Designing a minibinder against an Rrf2 family transcriptional regulator

The starting design is a 93-residue minibinder that lays its strands against a helical surface of an Rrf2 family transcriptional regulator from the Terrabacteria group, while one loop runs beside a target strand. All structures and binding outcomes here are computed, and none has been measured.

Target sequence: MQLTRRAEYAIRTMLDIASNLDDQPLMSKEIAARQDIPPNFLIQIVPELRSAGLIHTVRGSGGGIYLTKKPSEITLRYIVEAIEGPIALNQCLIGDASCERKPRCPVHEVWALAQKQMLAVLEATTLAGLVDQSQSGKKASKTSAPTDVAGKINNEVELEV

Starting binder: GEEAEAVFDRFVAAMREELAERGVTDIEFDPDSSGEDFYAFTAVDANGEERAVYALFWLNDDNEWELPVYSRLAADPYSDDQIFLYFVEPAAQ

Predicted complex (target, then binder):
């Protein structure tokens, strides 16, 4: 499974807003410039973030883009699903599970467990934690992971990028 | 300024024409959904379905006015029924 460019740029957009809260309202042009986001992607992202209730847009003098919630209340899962819709590892996990093999499928529960753990990581990852990690620089992979998933990613995870 | 307004008006006129060729009409500015450099419109397609239309407008780092446009069904943002347009014009010296 691979996140789309839209989802990647949406995460950059939200990180930029959360990193510049004292400068709100923010202009779309400034976000695009700071985060190297092509305008043709930004025009797709802003409406969906607004529709999902993650940002406000306000017209006129003194207007712009505002964050609607505290960064600590915004999960990476929330941002990704605002752009992509519900995340599923496999077709049999989509809410309308039409697979005839499901009652006897030995791999269905494996997919469900893998998805649950992936979603737990995304849900534990807050925008606030990501902002803190980006300010700590490249060494954050050794000293602080932004996630607290049961025993698998906490404290001992090393990120090379 | 006066140049920005004139360019914006030309770009919006061109946008309306291009969208009309694709069956998207009744394009009305929606100030409550708009921002400072971000513009929202309501519209209707040839099937009578409501559409959203969005545009950005600004002067880029190459000294060009640009207006990227995105349109989708109002009720289904994940549909393949999406329209993208792009207008660009060098700024006057």
């Amino acid at each position: 499974m691979q996140l789309t460019r839209r989802a990647e740029y949406a995460i950059r957009t939200m990180l930029d807003i959360a990193s510049n809260l004292d400068d709100q309202p923010l202009m779309s042009k400034e976000i695009a410039a700071r985060q190297d986001i092509p305008p043709n992607f930004l025009i797709q992202i802003v409406p969906e973030l607004r529709s999902a209730g993650l940002i406000h847009t306000v017209r006129g003098s003194g207007g712009g883009i505002y964050l609607t919630k505290k960064p600590s209340e915004i999960t990476l899962r929330y941002i990704v699903e605002a752009i992509e819709g519900p995340i599923a590892l496999n077709q049999c996990l989509i809410g309308d599970a039409s697979c005839e093999r499901k009652p006897r499928c030995p791999v269905h529960e494996v997919w469900a467990l893998a998805q649950k753990q992936m979603l737990a990581v995304l849900e534990a990852t807050t925008l606030a934690g990501l902002v803190d990690q980006s300010q700590s620089g490249k060494k954050a992979s050794k000293t602080s992971a932004p996630t607290d998933v049961a025993g698998k990613i906490n404290n001992e995870v090393e990120l090379e990028v | 300024g006066e140049e920005a307004e004139a360019v914006f008006d030309r770009f919006v006129a061109a946008m309306r024409e291009e969208l009309a060729e694709r069956g998207v009409t009744d394009i009305e500015f929606d100030p409550d959904s708009s921002g400072e450099d971000f513009y929202a419109f309501t519209a209707v397609d040839a099937n009578g379905e409501e559409r959203a239309v969005y545009a950005l407008f600004w002067l880029n780092d190459d000294n060009e006015w640009e207006l990227p446009v995105y349109s989708r069904l109002a009720a289904d943002p994940y549909s393949d029924d999406q329209i993208f347009l792009y207008f660009v014009e060098p700024a006057a010296q």

On the binder's strands, Phe38, Tyr54, Leu56, Trp58 and Tyr70 cover a patch that includes the target's Pro39, Ile43 and Pro47, and Arg72 forms a salt bridge with the target's Glu48. The binder loop from Asp32 to Asp37 hydrogen-bonds to the target's Arg50, Thr57, Ser28 and Lys29. Each mutant below carries one edit and is compared with the parent, meaning the best design so far.

The first edit is tyrosine 54 to tryptophan, on the binder's second strand, where the tyrosine rests on the target's Ile43 and Pro47. Predicted binding is about the same. Tryptophan covers the same two residues, so the larger ring seems to fit without adding anything.

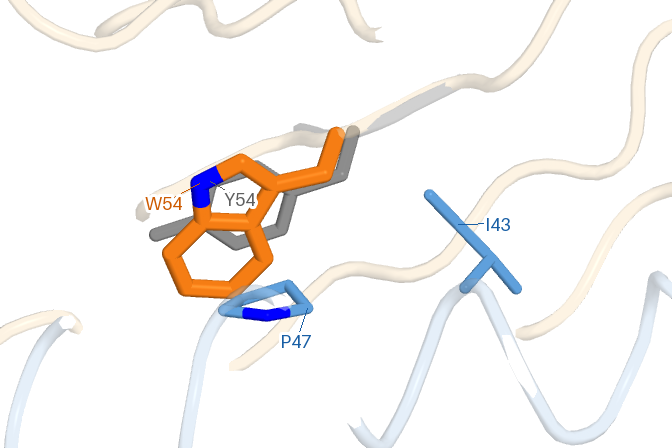
Tyrosine 54 to tryptophan beside the target's Ile43 and Pro47, with the old side chain gray, the new one orange and target residues blue. Here and below, any dashes link polar atoms that lie close in one sampled model; only those that persist from model to model count as bonds in the text.

Proline 77 to tyrosine changes a binder loop residue that only grazes the target's Glu48. This is predicted to impair binding severely. The mutant has no reliable placement on the target, so its contacts cannot be read. Proline may hold the loop in shape, or tyrosine may be too bulky here.

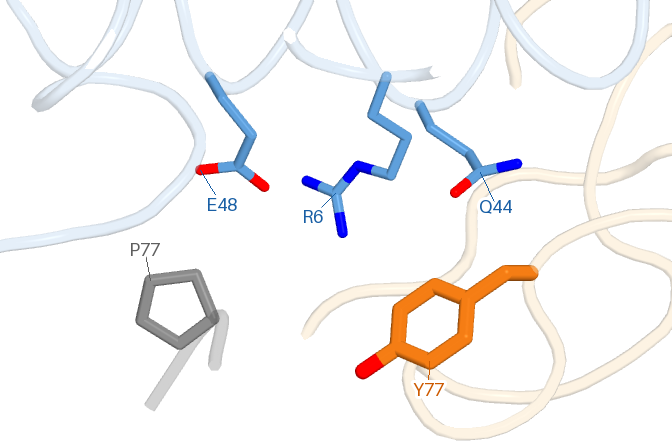
Proline 77 to tyrosine, laid onto the parent's pose, with the target's Arg6, Gln44 and Glu48.

Tyrosine 54 to aspartate replaces the ring over the target's Ile43 and Pro47 with a small acid. The mutant comes out level in the prediction. Aspartate keeps both contacts and forms a salt bridge with the target's Arg50. That arginine trades a hydrogen bond with binder Asp32 for one with Ser33, meets Phe38, and lies near the like charge of binder Arg72. Gains and losses may cancel.

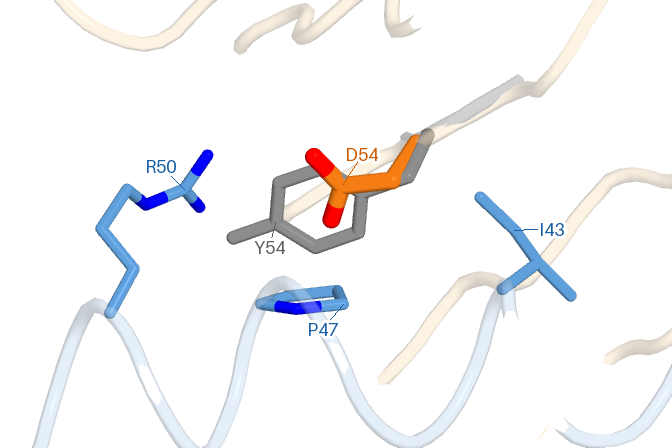
Tyrosine 54 to aspartate, with the target's Ile43, Pro47 and Arg50.

Glutamate 36 to glycine removes a binder loop side chain that lies against the target's Met27. The edit is predicted to improve binding, and this mutant becomes the parent. Glycine only brushes the target's Met27, Val58, Gly63 and Gly64, while binder Ser34 and Tyr78 lose their packing on the target's Arg59 and Gly85, respectively. Added contact does not explain the gain; glycine may let the loop bend more comfortably in a tight space.

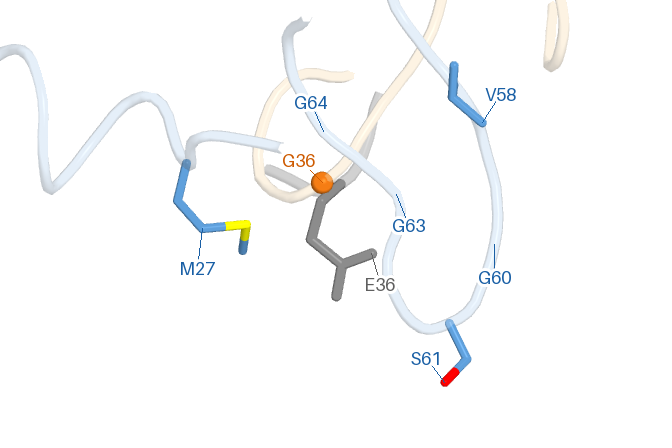
Glutamate 36 to glycine among the target's Met27, Val58, Gly63 and Gly64.

Next door, glycine 35 to alanine alters a binder residue in faint contact with the target's Thr57, Val58, Arg59 and Gly64. Little change in binding is expected. The new methyl group sits against Thr57 and Gly64, apparently too small an addition to matter.

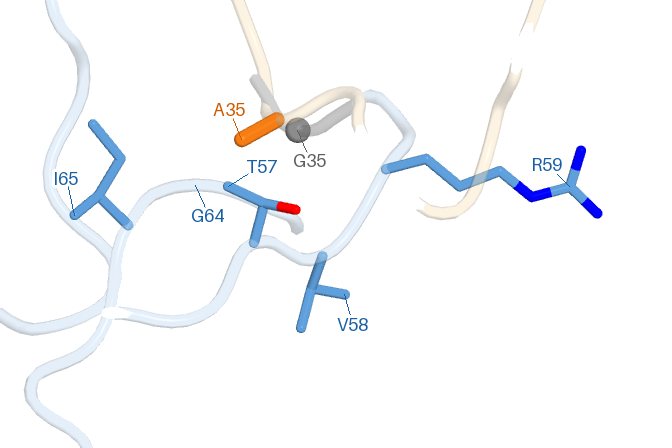
Glycine 35 to alanine near the target's Thr57, Val58, Arg59 and Gly64.

Tyrosine 54 to leucine puts a branched hydrocarbon where the ring meets the target's Ile43 and Pro47. This mutant comes out behind in the prediction. Leucine touches the same pair, so the contacts give no clear cause. Perhaps it lacks both the broad face of an aromatic ring and the compensating salt bridge of aspartate.

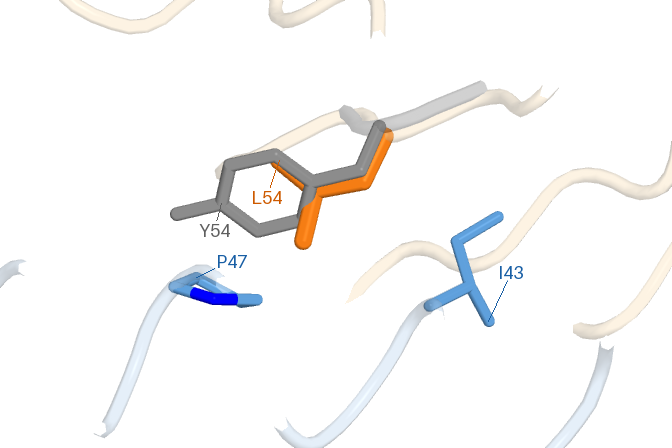
Tyrosine 54 to leucine, with the target's Ile43 and Pro47.

Leucine 59 to valine shortens a residue on the binder's second strand whose backbone hydrogen-bonds to the target's Lys29. The prediction hardly moves. Valine keeps the bond, as suits a contact made through the main chain.

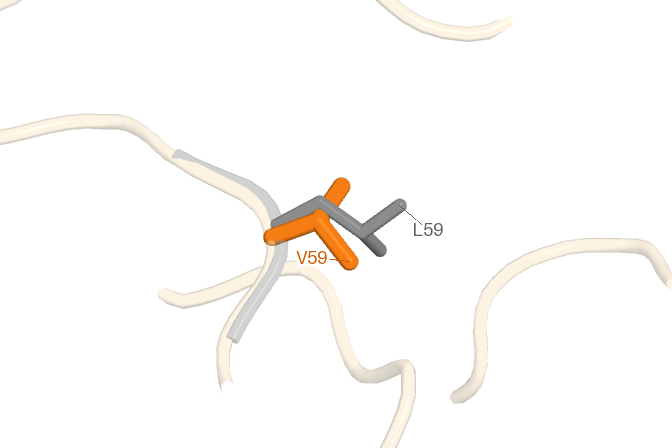
Leucine 59 to valine, with no target residue near enough to draw.

Proline 68 to tyrosine falls on the binder's third strand, where the proline sits against the target's Pro39. The edit is expected to help, and it joins Gly36 in the parent. Tyrosine also rests on Pro39, and binder Phe84 now reaches the target's Asn40. Aromatic rings stack well on proline, and losing a proline may also suit the strand; either could contribute.

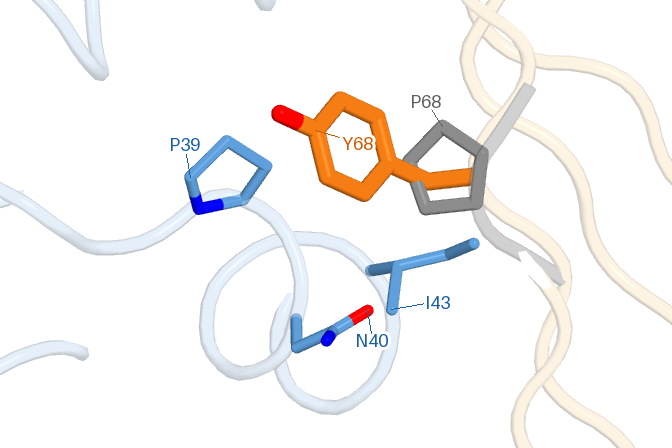
Proline 68 to tyrosine beside the target's Pro39, Asn40 and Ile43.

Phenylalanine 84 to glutamine, on the binder's fourth strand, replaces a ring lying against the target's Asn40 and Gln44. Predicted binding holds steady. Glutamine only skims those residues, which suggests that the ring's contacts with this polar edge are worth little.

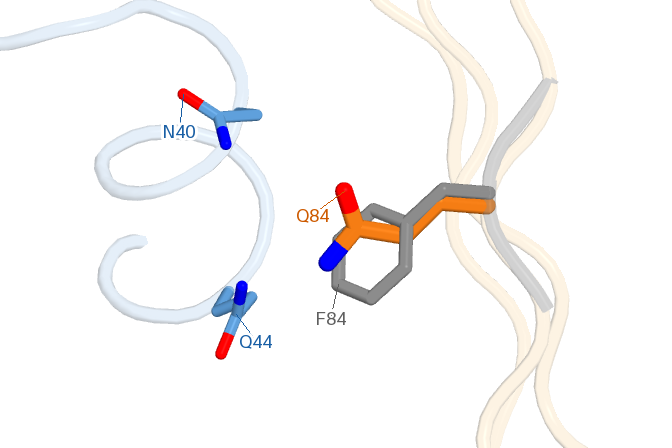
Phenylalanine 84 to glutamine, with the target's Asn40 and Gln44.

Aspartate 32 to serine changes a binder loop residue with a backbone hydrogen bond to the target's Arg50. The mutant ties with the parent in the prediction. Serine loses the bond and just grazes the target's Thr57, while binder Phe29 settles against the target's Arg59. The lost bond appears dispensable or readily offset.

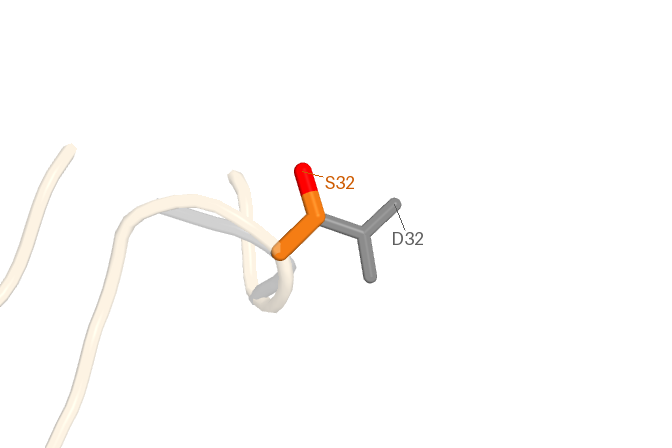
Aspartate 32 to serine, with no target residue close enough to show.

Phenylalanine 84 to alanine cuts the binder's ring beside the target's Asn40 and Gln44 down to a methyl group. It is expected neither to help nor to hurt. Alanine makes no lasting contact, so the gain from Tyr68 probably does not depend on Phe84 reaching Asn40.

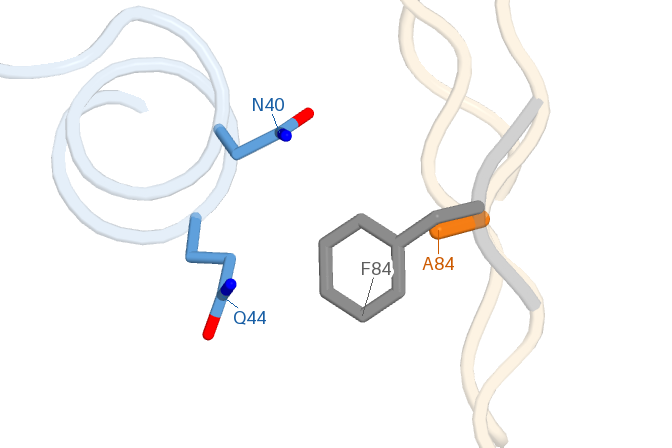
Phenylalanine 84 to alanine, with the target's Asn40 and Gln44.

Glutamine 82 to serine shortens a binder loop residue that lightly touches the target's Arg6 and Gln44. Computed binding stays much as it was. Serine has no consistent contact with the target, and the glutamine was probably contributing little.

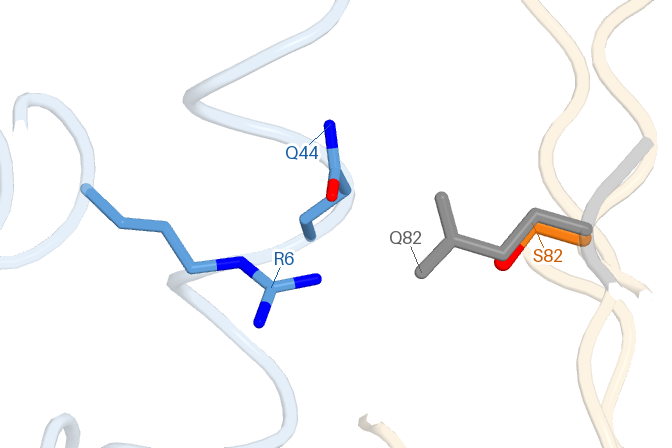
Glutamine 82 to serine near the target's Arg6 and Gln44.

Serine 33 to glycine edits a binder residue that hydrogen-bonds to the target's Arg50 and, through its backbone, to Thr57. The prediction shows no real difference. Glycine keeps only faint contact with both, but binder Asp32 takes up a backbone bond to Thr57 and Phe38 gains contact with the target's Ile43. The loop seems able to redistribute its bonds.

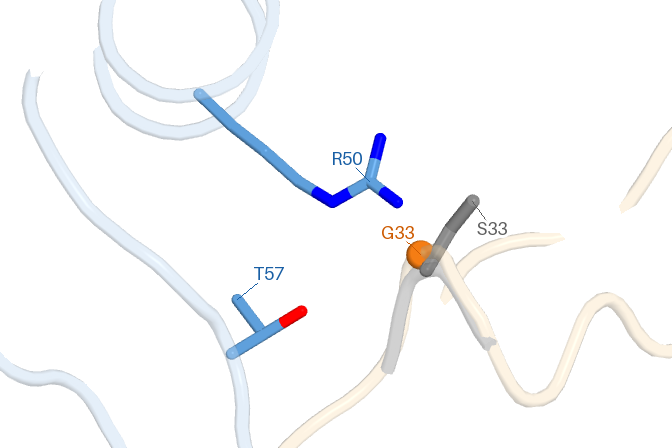
Serine 33 to glycine, with the target's Arg50 and Thr57.

Proline 31 to aspartate places an acid where the binder loop brushes the target's Arg59. The mutant comes out even in the prediction. Aspartate lies against Arg59 and forms a salt bridge, while binder Ser34 loses its backbone bond to the target's Thr57. One may offset the other, or the charge pair may be worth little.

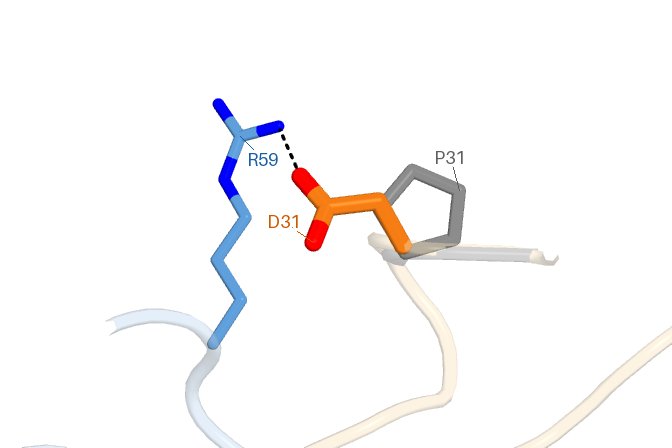
Proline 31 to aspartate beside the target's Arg59.

Aspartate 32 to asparagine removes the charge from the binder residue whose backbone bonds to the target's Arg50. Binding is predicted to stay similar. Asparagine makes only glancing contact with the target's Arg50 and Thr57. As with serine, neither the charge nor the bond looks necessary.

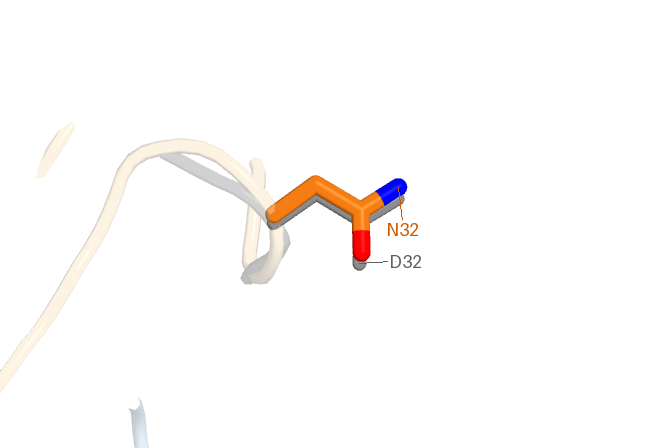
Aspartate 32 to asparagine, with no target residue within drawing range.

Proline 31 to lysine brings a positive charge to the binder's light contact with the target's Arg59. Predicted binding is essentially unchanged. Lysine lies along Arg59, and binder Ser34 again loses its bond to the target's Thr57. Since opposite charges fare alike, charge probably matters little here.

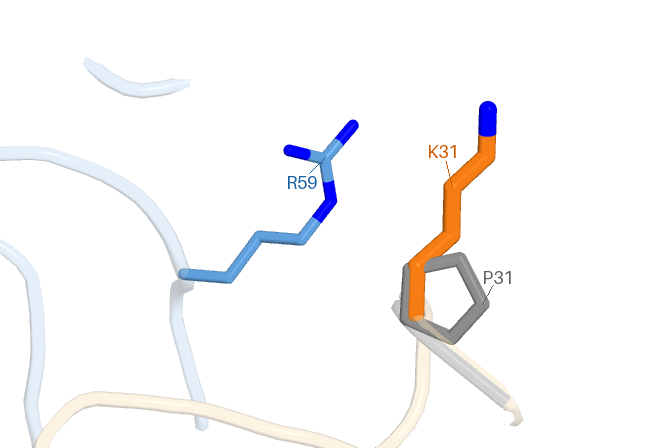
Proline 31 to lysine beside the target's Arg59.

Valine 69 to isoleucine enlarges a residue on the binder's third strand that is in marginal contact with the target's Ile43. The mutant keeps pace with the parent in the prediction. Isoleucine's contact is just as faint, so the extra carbon likely adds no useful surface.

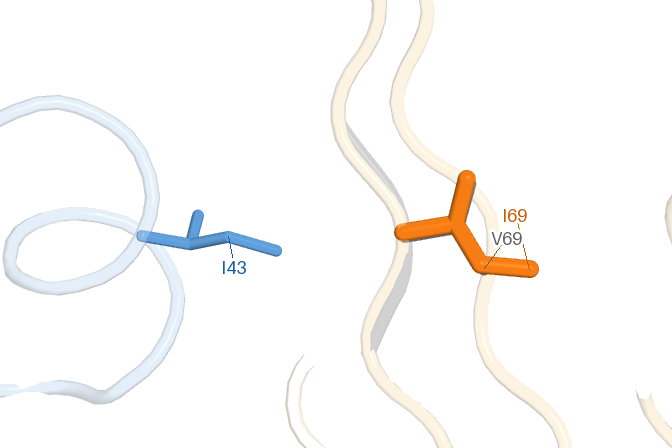
Valine 69 to isoleucine near the target's Ile43.

Leucine 59 to arginine puts a long, charged side chain on the binder residue whose backbone bonds to the target's Lys29. No appreciable effect on binding is expected. The bond survives, as it does with valine, suggesting that the side chain plays little part.

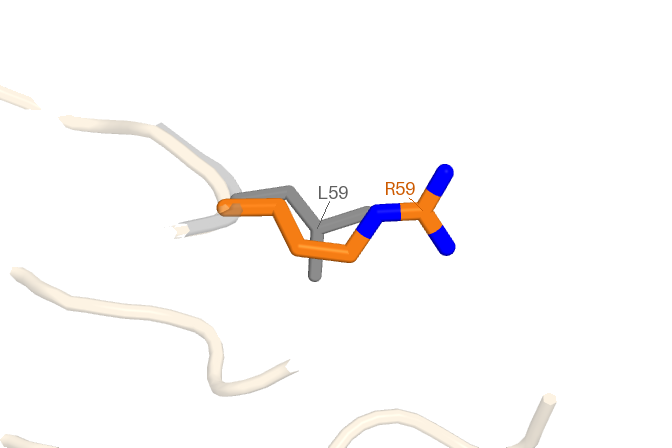
Leucine 59 to arginine, with no target residue close enough to appear.

The best design overall carries two edits, glutamate 36 to glycine and proline 68 to tyrosine. It comes out far ahead of the start in the prediction, and its interface is modelled with confidence.

Final binder: GEEAEAVFDRFVAAMREELAERGVTDIEFDPDSSGGDFYAFTAVDANGEERAVYALFWLNDDNEWELYVYSRLAADPYSDDQIFLYFVEPAAQ

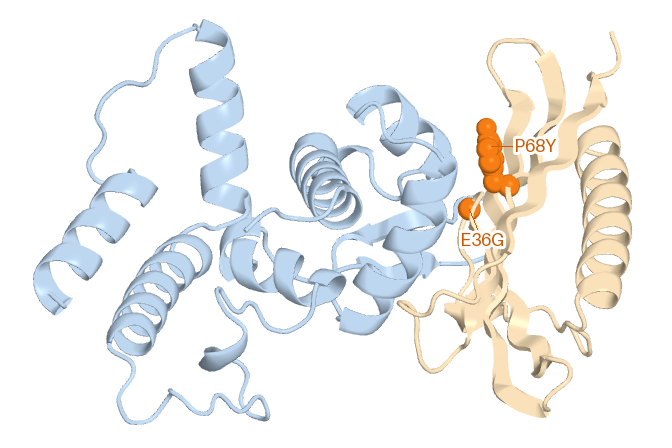
The whole final complex, with the target pale blue, the binder pale orange and the side chains that differ from the start as orange spheres.

Against this target, the predictions favor a largely aromatic binder face over the target's Pro39, Ile43 and Pro47. Tyrosine is preferred to proline at binder position 68, and position 54 accepts tyrosine, tryptophan or an aspartate that reaches the target's Arg50. Binder Phe38, Leu56, Trp58 and Tyr70 complete the face, flanked by Asp37 bonding to the target's Ser28 and Lys29 and by Arg72 pairing with its Glu48. These six are never edited, so their importance is inferred from contacts alone.

In the binder's loops, the predictions favor glycine over glutamate at position 36 and keeping proline at 77. Positions 31, 32, 33, 35, 59, 69, 82 and 84 tolerate the single edits tried, and the added salt bridges bring no net predicted gain. The substitutions to avoid are leucine at 54 and, above all, tyrosine at 77.